# Fitting a minibinder to a DUF2513 protein

How does a small helical protein hold on to a surface where acidic side chains lie among nonpolar ones? Covering the nonpolar groups is favorable, but stripping water from a charge is costly unless a polar partner takes its place. This is the problem posed by a site on a DUF2513 domain-containing protein from Lachnospiraceae.

Target sequence: MKLNPDCIRDILLVVEEIPDINHHWRFDKETVPELLPNYSFDEVMYHIRQCQLNEFFFQASCNITGTCYTISDLSPKGHEFLANIRNDSFYNKVKDIGTELGVQSLKDLTQIALSAASLVIKSHFNLP

Starting minibinder, 75 residues: MEELFRQIESGTLTREQADEAARRLEARARNEELRQRIRRFIIRLRVFVYFLARGLDREAARLARSLVRELREIV

The predicted pose of the binder on its target:
Amino acid sequence: MKLNPDCIRDILLVVEEIPDINHHWRFDKETVPELLPNYSFDEVMYHIRQCQLNEFFFQASCNITGTCYTISDLSPKGHEFLANIRNDSFYNKVKDIGTELGVQSLKDLTQIALSAASLVIKSHFNLP
Amino acid sequence: MEELFRQIESGTLTREQADEAARRLEARARNEELRQRIRRFIIRLRVFVYFLARGLDREAARLARSLVRELREIV
């Protein structure tokens, strides 16, 4: 399935709202329409797995049939990525660069965001 | 949008009302930056309704304060 950065962002925004350490998010055919109705179930489950593989979750597990994901918070990496793309202009540039380069992996999209953030910092301090 | 403020503040917002509010807010987007702010707000609004539906009233109340602040910046 083609990587959809908007779906990634929206998943992370939901997970960020976890109330406390005693709660976890359950993503299944019941909850996905409640929380993320703009995306199909298959699209959400695909992108949750992409986030898991890219280590954006503290703990995540999928049942054997692939019909339910349980997620126990964002990892430090997940928090950092979400914080970077929270700025709308920055997020749109990261998406545009990813599209222009034909990026199909979340790993590469994450690297684009980190590199762009470094350039913004250098520009602010007039560094070469 | 005054009705949405009241529904958030009083904790009376239903899923159907949130879906209607989402449609109205998305229709107000004039540029990509505002559209992204609205999309982020709508995600959090749906989480708020999720908390209300499950009796997580403390969690809903905490989120409500943030949602009201964000909505003022959008409208």

All structures and outcomes here are computed rather than measured, so real binding may differ. The binder meets the site mainly through its third helix. Each design is made from the running best and compared with it. Residues belong to the binder unless marked as the target's.

## R15E+R44L

Does R15E+R44L leave binding intact?

Prediction: No, it impairs binding severely. In the starting design, Arg15 on helix 2 hydrogen-bonds to the backbone of target Pro33 and rests against target Glu34, while Arg44 on helix 3 forms a salt bridge with target Glu17. The variant has no reliable placement. Removing two positive charges beside acids is a plausible cause.

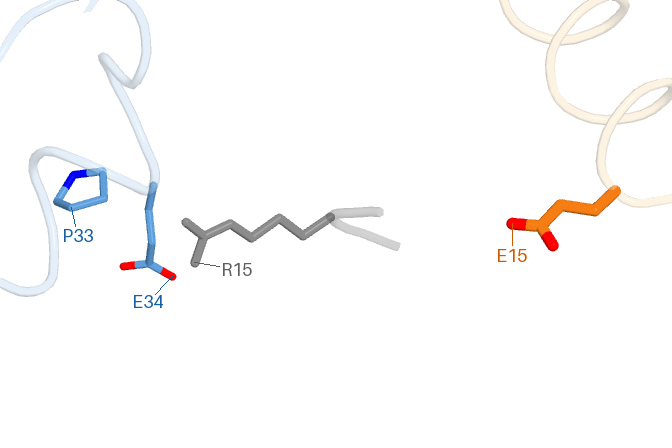
R15E overlaid on the earlier pose near target Pro33 and Glu34, with the old side chain gray, the new one orange and target residues blue. Here and below, any dashes link polar atoms that lie close in one sampled model; only those that persist from model to model count as bonds in the text.

## R15F+F51L

Would R15F+F51L be a gain or a loss for binding?

Prediction: A large loss. Phenylalanine cannot supply Arg15's side-chain hydrogen bond, and leucine replaces a helix 3 ring that lies against target Pro19 and Trp25. Either could explain why no convincing complex emerges.

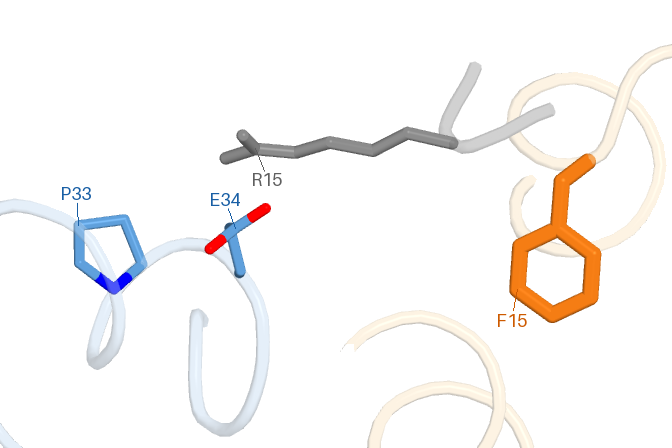
R15F overlaid on the earlier pose, beside target Pro33 and Glu34.

## E59N

If we introduce E59N, should we expect the binder to improve?

Prediction: Yes, improvement is expected. Glu59 on helix 4 touches target Pro19 but brings its negative charge close to target Asp20. Neutral asparagine keeps the Pro19 contact and adds a hydrogen bond to that residue's backbone. Trading repulsion for a bond probably helps, even though Arg15 slips off target Glu34. E59N is carried forward.

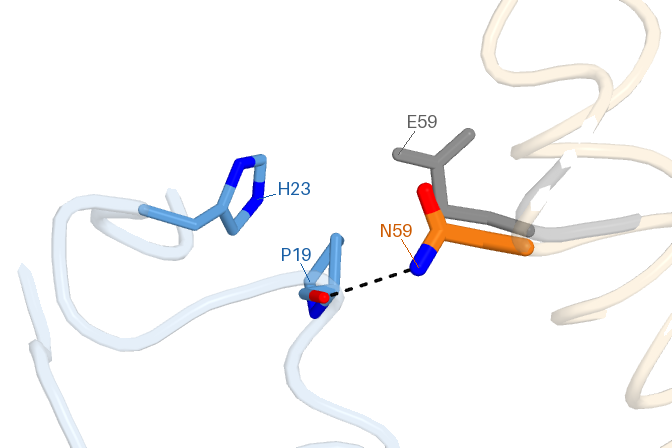
E59N with target Pro19 and His23.

## Y50L

How should Y50L rank against the running best?

Prediction: Far below it. Tyr50 on helix 3 nestles against target Trp25 and Leu35, and with leucine the binder's position becomes uncertain. Nonpolar character alone seems insufficient without tyrosine's reach, flat ring or hydroxyl.

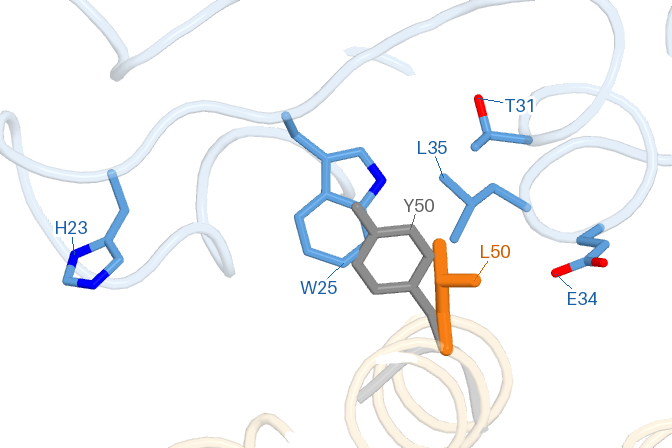
Y50L with target His23, Trp25, Thr31, Glu34 and Leu35.

## L63Y

Does L63Y leave binding intact?

Prediction: No, it weakens binding greatly. Leu63 on helix 4 only grazes target Glu17, whereas tyrosine presses against it and forms a hydrogen bond. However, Val47 loses target Val14, and Asn59 loses its bond to target Pro19. The larger ring may gain its contact at its neighbors' expense.

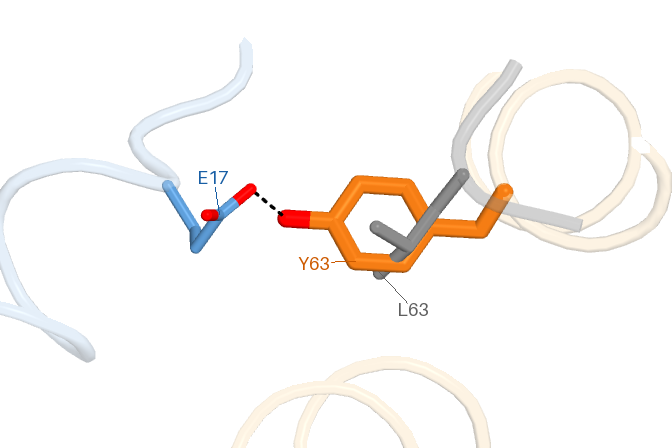
L63Y beside target Glu17.

## R46L+Y50F

Would R46L+Y50F be a gain or a loss?

Prediction: A heavy loss. Arg46 on helix 3 lies against target Pro37, and leucine is shorter and uncharged. Phe50 keeps the ring but lacks the hydroxyl. With both changed and no dependable pose, the blame cannot be divided.

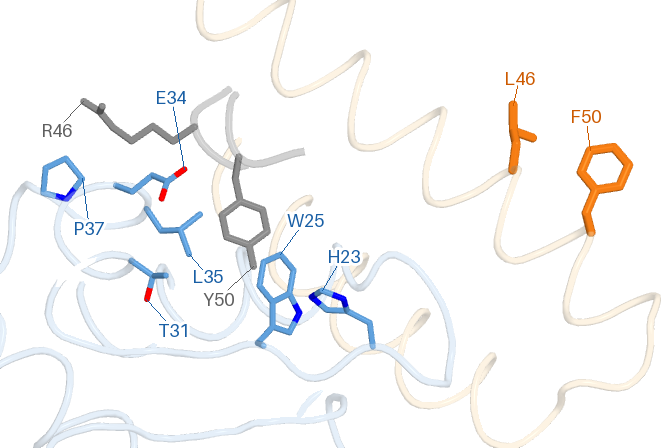
R46L+Y50F overlaid on the earlier pose, with target residues including Trp25, Leu35 and Pro37.

## E26H+Q36H

Should we expect E26H+Q36H to improve the binder?

Prediction: No, expect a decline. Position 26 on helix 2 makes no lasting target contact with either side chain. On helix 3, His36 keeps glutamine's hydrogen bond to target Arg9 and contact with target Asp88, adding a bond to target Asn92 and contact with target Tyr91. These richer contacts do not explain the decline.

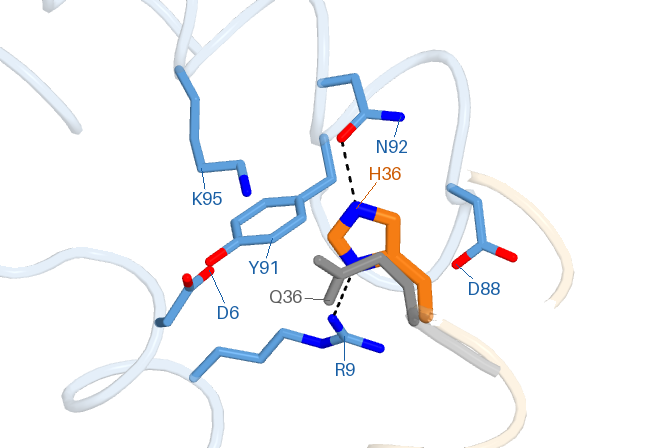
Q36H with target residues including Arg9, Asp88, Tyr91 and Asn92.

## E33Y+N59V

Where should E33Y+N59V rank against the running best?

Prediction: Below it. Tyr33 on helix 3 removes a negative charge near target Asp88 but finds no stable partner. Val59 still touches target Pro19, yet its side chain cannot hydrogen-bond to the backbone there. That missing bond may outweigh the relief from repulsion.

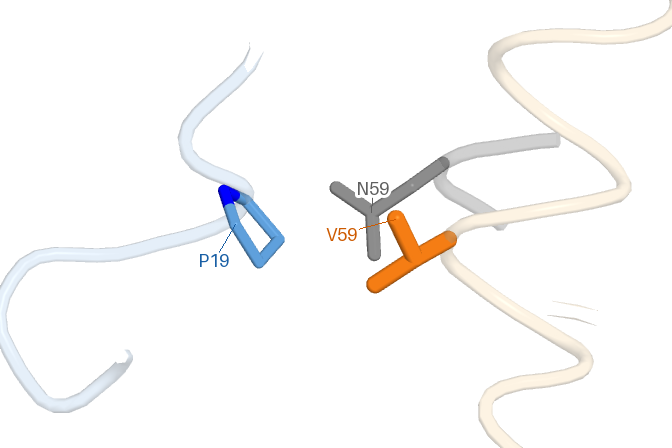
N59V beside target Pro19.

## I43V+L56R

Does I43V+L56R leave binding intact?

Prediction: Yes, and it improves it. The loop residue Leu56 hardly reaches target Pro19. Arginine, long and positive, forms a salt bridge with target Asp20, hydrogen-bonds to the backbone of target Ile18 and lies against target His23. On helix 3, the smaller Val43 keeps target Asp10 but lets go of target Leu13. Arg56 looks the likelier contributor, though neither change is tested alone. Both are carried forward.

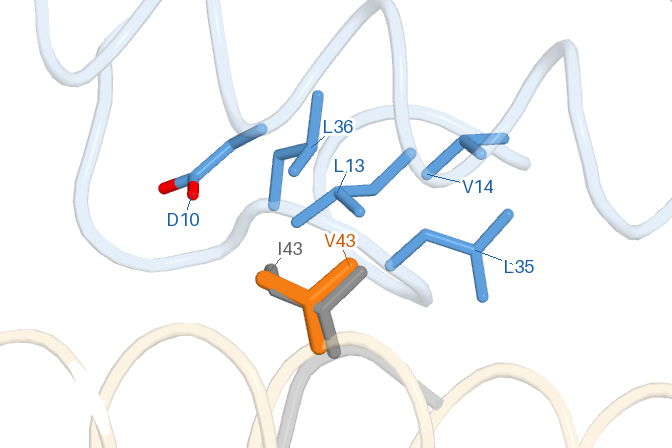
I43V with target residues including Asp10, Leu13 and Val14.

## R37A

Would R37A be a gain or a loss?

Prediction: A loss. This helix 3 position only brushes target Asp88, before and after. Nearby, Gln36 loses a backbone hydrogen bond with target Arg9, and Arg40 loses its bond to the backbone of target Arg86. Arg37 may help indirectly, or by attracting the acid from a distance.

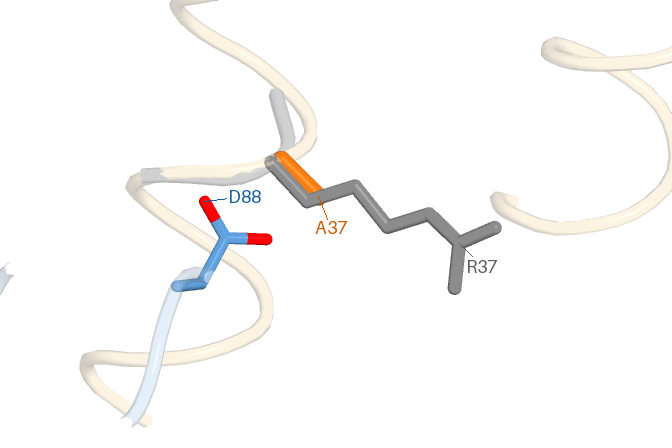
R37A beside target Asp88.

## F51M+R54S

If we introduce F51M+R54S, should the binder improve?

Prediction: No, expect a steep decline. Phe51 now rests on target Glu17 and Ile18, whereas flexible methionine only skims the surface. Ser54, also on helix 3, gives up arginine's salt bridge with target Glu34. Both losses could contribute.

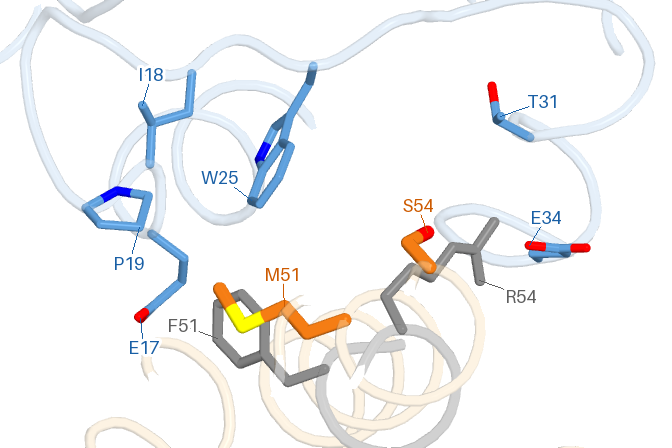
F51M+R54S with target residues including Glu17, Ile18 and Glu34.

## V49A+V68I

How should V49A+V68I rank against the running best?

Prediction: Below it. Neither position 49 on helix 3 nor position 68 on helix 4 holds a target contact, before or after. Altered packing within the binder might explain why Arg15 loses its bond to target Pro33, but direct contacts offer no answer.

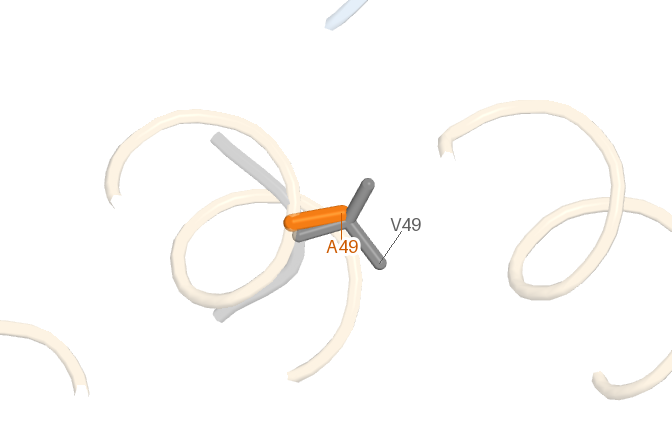
V49A, with no target residue near enough to draw.

## V43I+R56N

Does V43I+R56N leave binding intact?

Prediction: No, it impairs binding badly. Ile43 regains target Leu13, but the short, neutral Asn56 loses arginine's links to target Ile18, Asp20 and His23. This supports the inference that position 56 benefits from reach and positive charge.

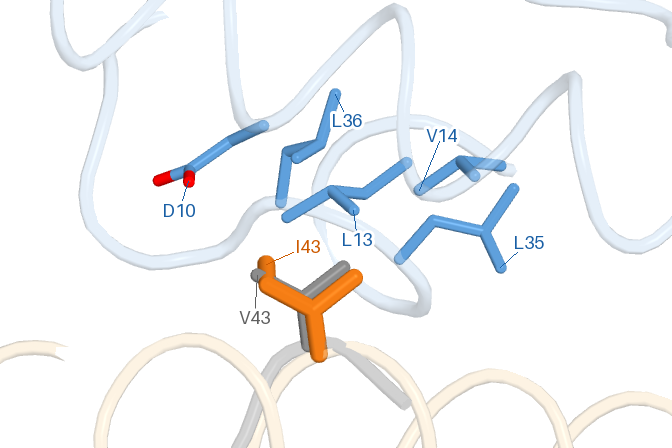
V43I with target residues including Asp10, Leu13 and Val14.

## R54T

Would R54T be a gain or a loss?

Prediction: A large loss. Threonine cannot replace the salt bridge to target Glu34 and finds no other steady partner. A new bridge between Arg37 and target Asp88 does not compensate. Because this change comes alone, it points directly to the value of Arg54.

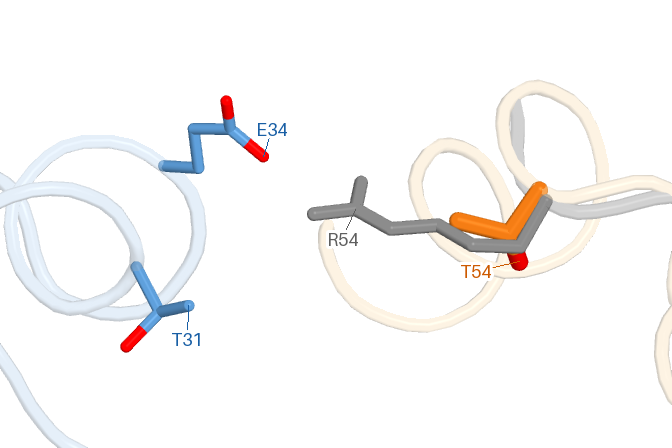
R54T with target Thr31 and Glu34.

## V47N

Should we expect V47N to improve the binder?

Prediction: No, expect a sharp decline. Val47 on helix 3 sits against target Glu17 and Ile18, and the variant cannot be placed with confidence. Asparagine probably puts an amide where it must shed water without finding good hydrogen bonds.

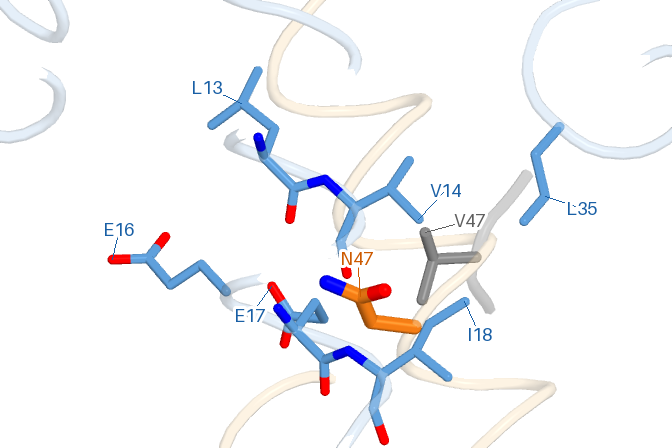
V47N overlaid on the earlier pose, with target residues including Val14, Glu17, Ile18 and Leu35.

## R40V+R46E

Where should R40V+R46E rank against the running best?

Prediction: Far below it. Despite the nearby positive charge of target Arg9, Arg40 on helix 3 bridges to target Asp88 and bonds to the backbone of target Arg86. Valine retains only the contact with target Leu13. Glu46 keeps target Pro37 but loses target Leu35, and the binder shifts. Lost polar bonds and added negative charge may both hurt.

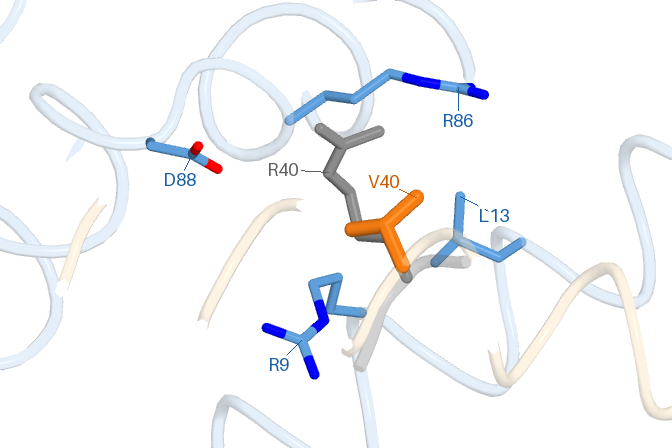
R40V with target Arg9, Leu13, Arg86 and Asp88.

## E33W+R44K

Does E33W+R44K leave binding intact?

Prediction: No, binding suffers greatly. Glu33 lightly touches target Asp88, Ser89 and Asn92, while Arg44 pairs with target Glu17. Tryptophan may be too bulky, or lysine may keep arginine's charge without its bonding geometry. There is no trustworthy pose to settle the matter.

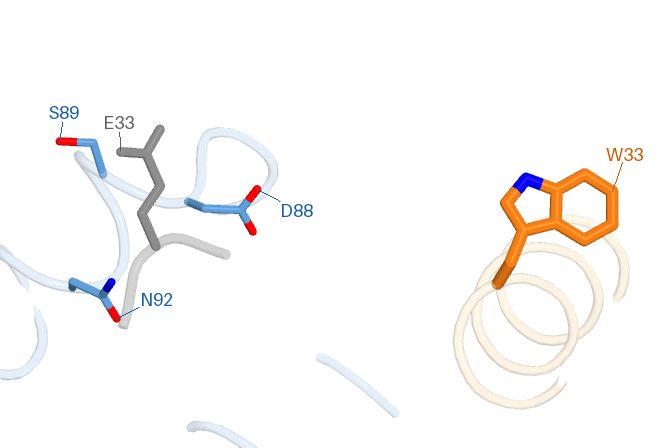
E33W overlaid on the earlier pose, near target Asp88, Ser89 and Asn92.

## E33D+F48L

Would E33D+F48L be a gain or a loss?

Prediction: A gain. One carbon shorter than glutamate, Asp33 turns glancing contacts into packing against target Ser89 and a hydrogen bond to target Asn92. Position 48 on helix 3 has no persistent target contact either way. Aspartate's fit is the visible explanation, though Leu48 could help indirectly. Both are carried forward.

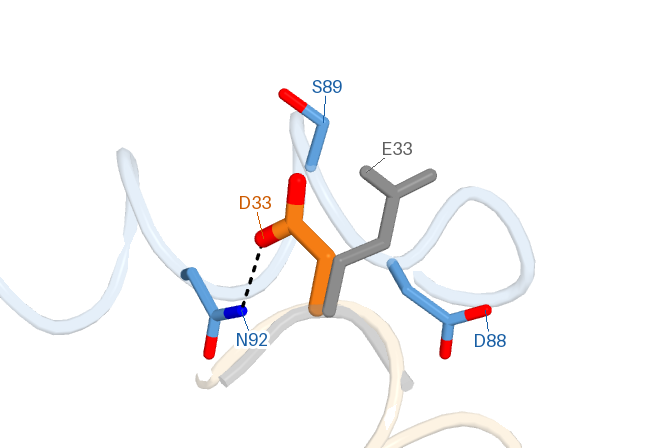
E33D with target Asp88, Ser89 and Asn92.

## Y50F+R56L

If we introduce Y50F+R56L, should we expect improvement?

Prediction: No, expect a large decline. Phe50 keeps target Leu35 but exchanges target Ile18 and Trp25 for target Thr31 and Glu34. Leu56 loses arginine's bonds to target Ile18, Asp20 and His23. That loss could be enough by itself, so the hydroxyl's importance remains uncertain.

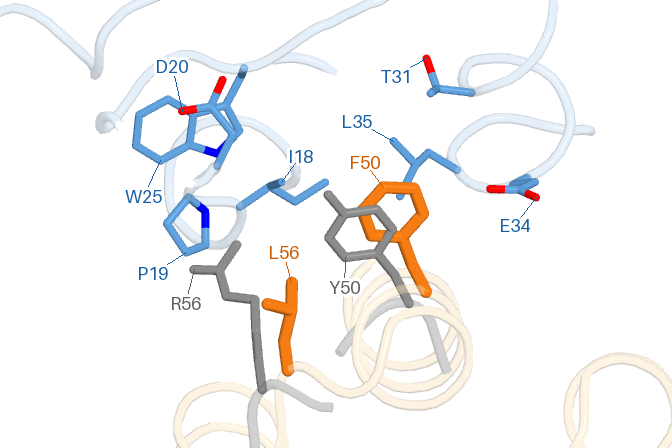
Y50F+R56L with target residues including Ile18, Asp20, Trp25 and Leu35.

## What this target wants from a binder

The overall best design carries E33D+I43V+F48L+L56R+E59N. It is predicted to bind far better than the start, with a confidently modelled interface.

Final sequence: MEELFRQIESGTLTREQADEAARRLEARARNEDLRQRIRRFIVRLRVLVYFLARGRDRNAARLARSLVRELREIV

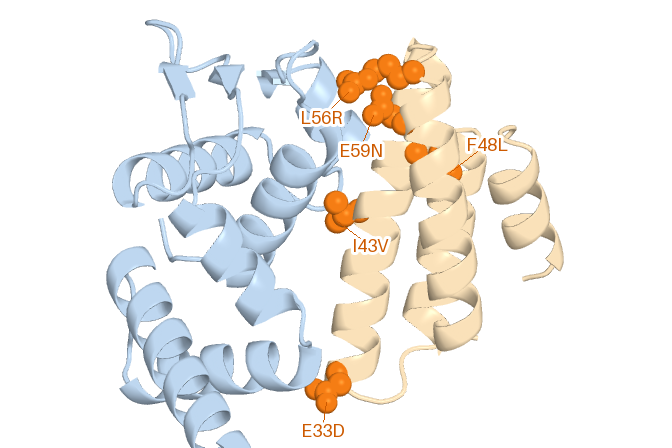
The final complex, with the target pale blue, the binder pale orange and side chains that differ from the start as orange spheres.

The predictions favor arginines facing the target's acids: binder Arg39, Arg40, Arg44, Arg54 and Arg56 pair with target Asp6, Asp88, Glu17, Glu34 and Asp20, respectively. Of these, only Arg54 is tested alone.

Among those charges, they favor a compact nonpolar Val47 against target Ile18 and Leu35, and Tyr50 against target Trp25. Val43, Arg46 and the Phe51 ring extend the packing, although the evidence for them comes from paired changes. At the edges, short polar side chains appear to suit the site, with Asp33 by target Asn92 and neutral Asn59 in place of an acid near target Asp20. Arg15 and Gln36 supply further hydrogen bonds.

The predictions argue against removing the interface arginines, placing an amide at position 47, giving up the ring at position 50 or enlarging Leu63 to tyrosine. They also caution against treating positions with little target contact as free to change, or accepting a new hydrogen bond without checking what its neighbors lose.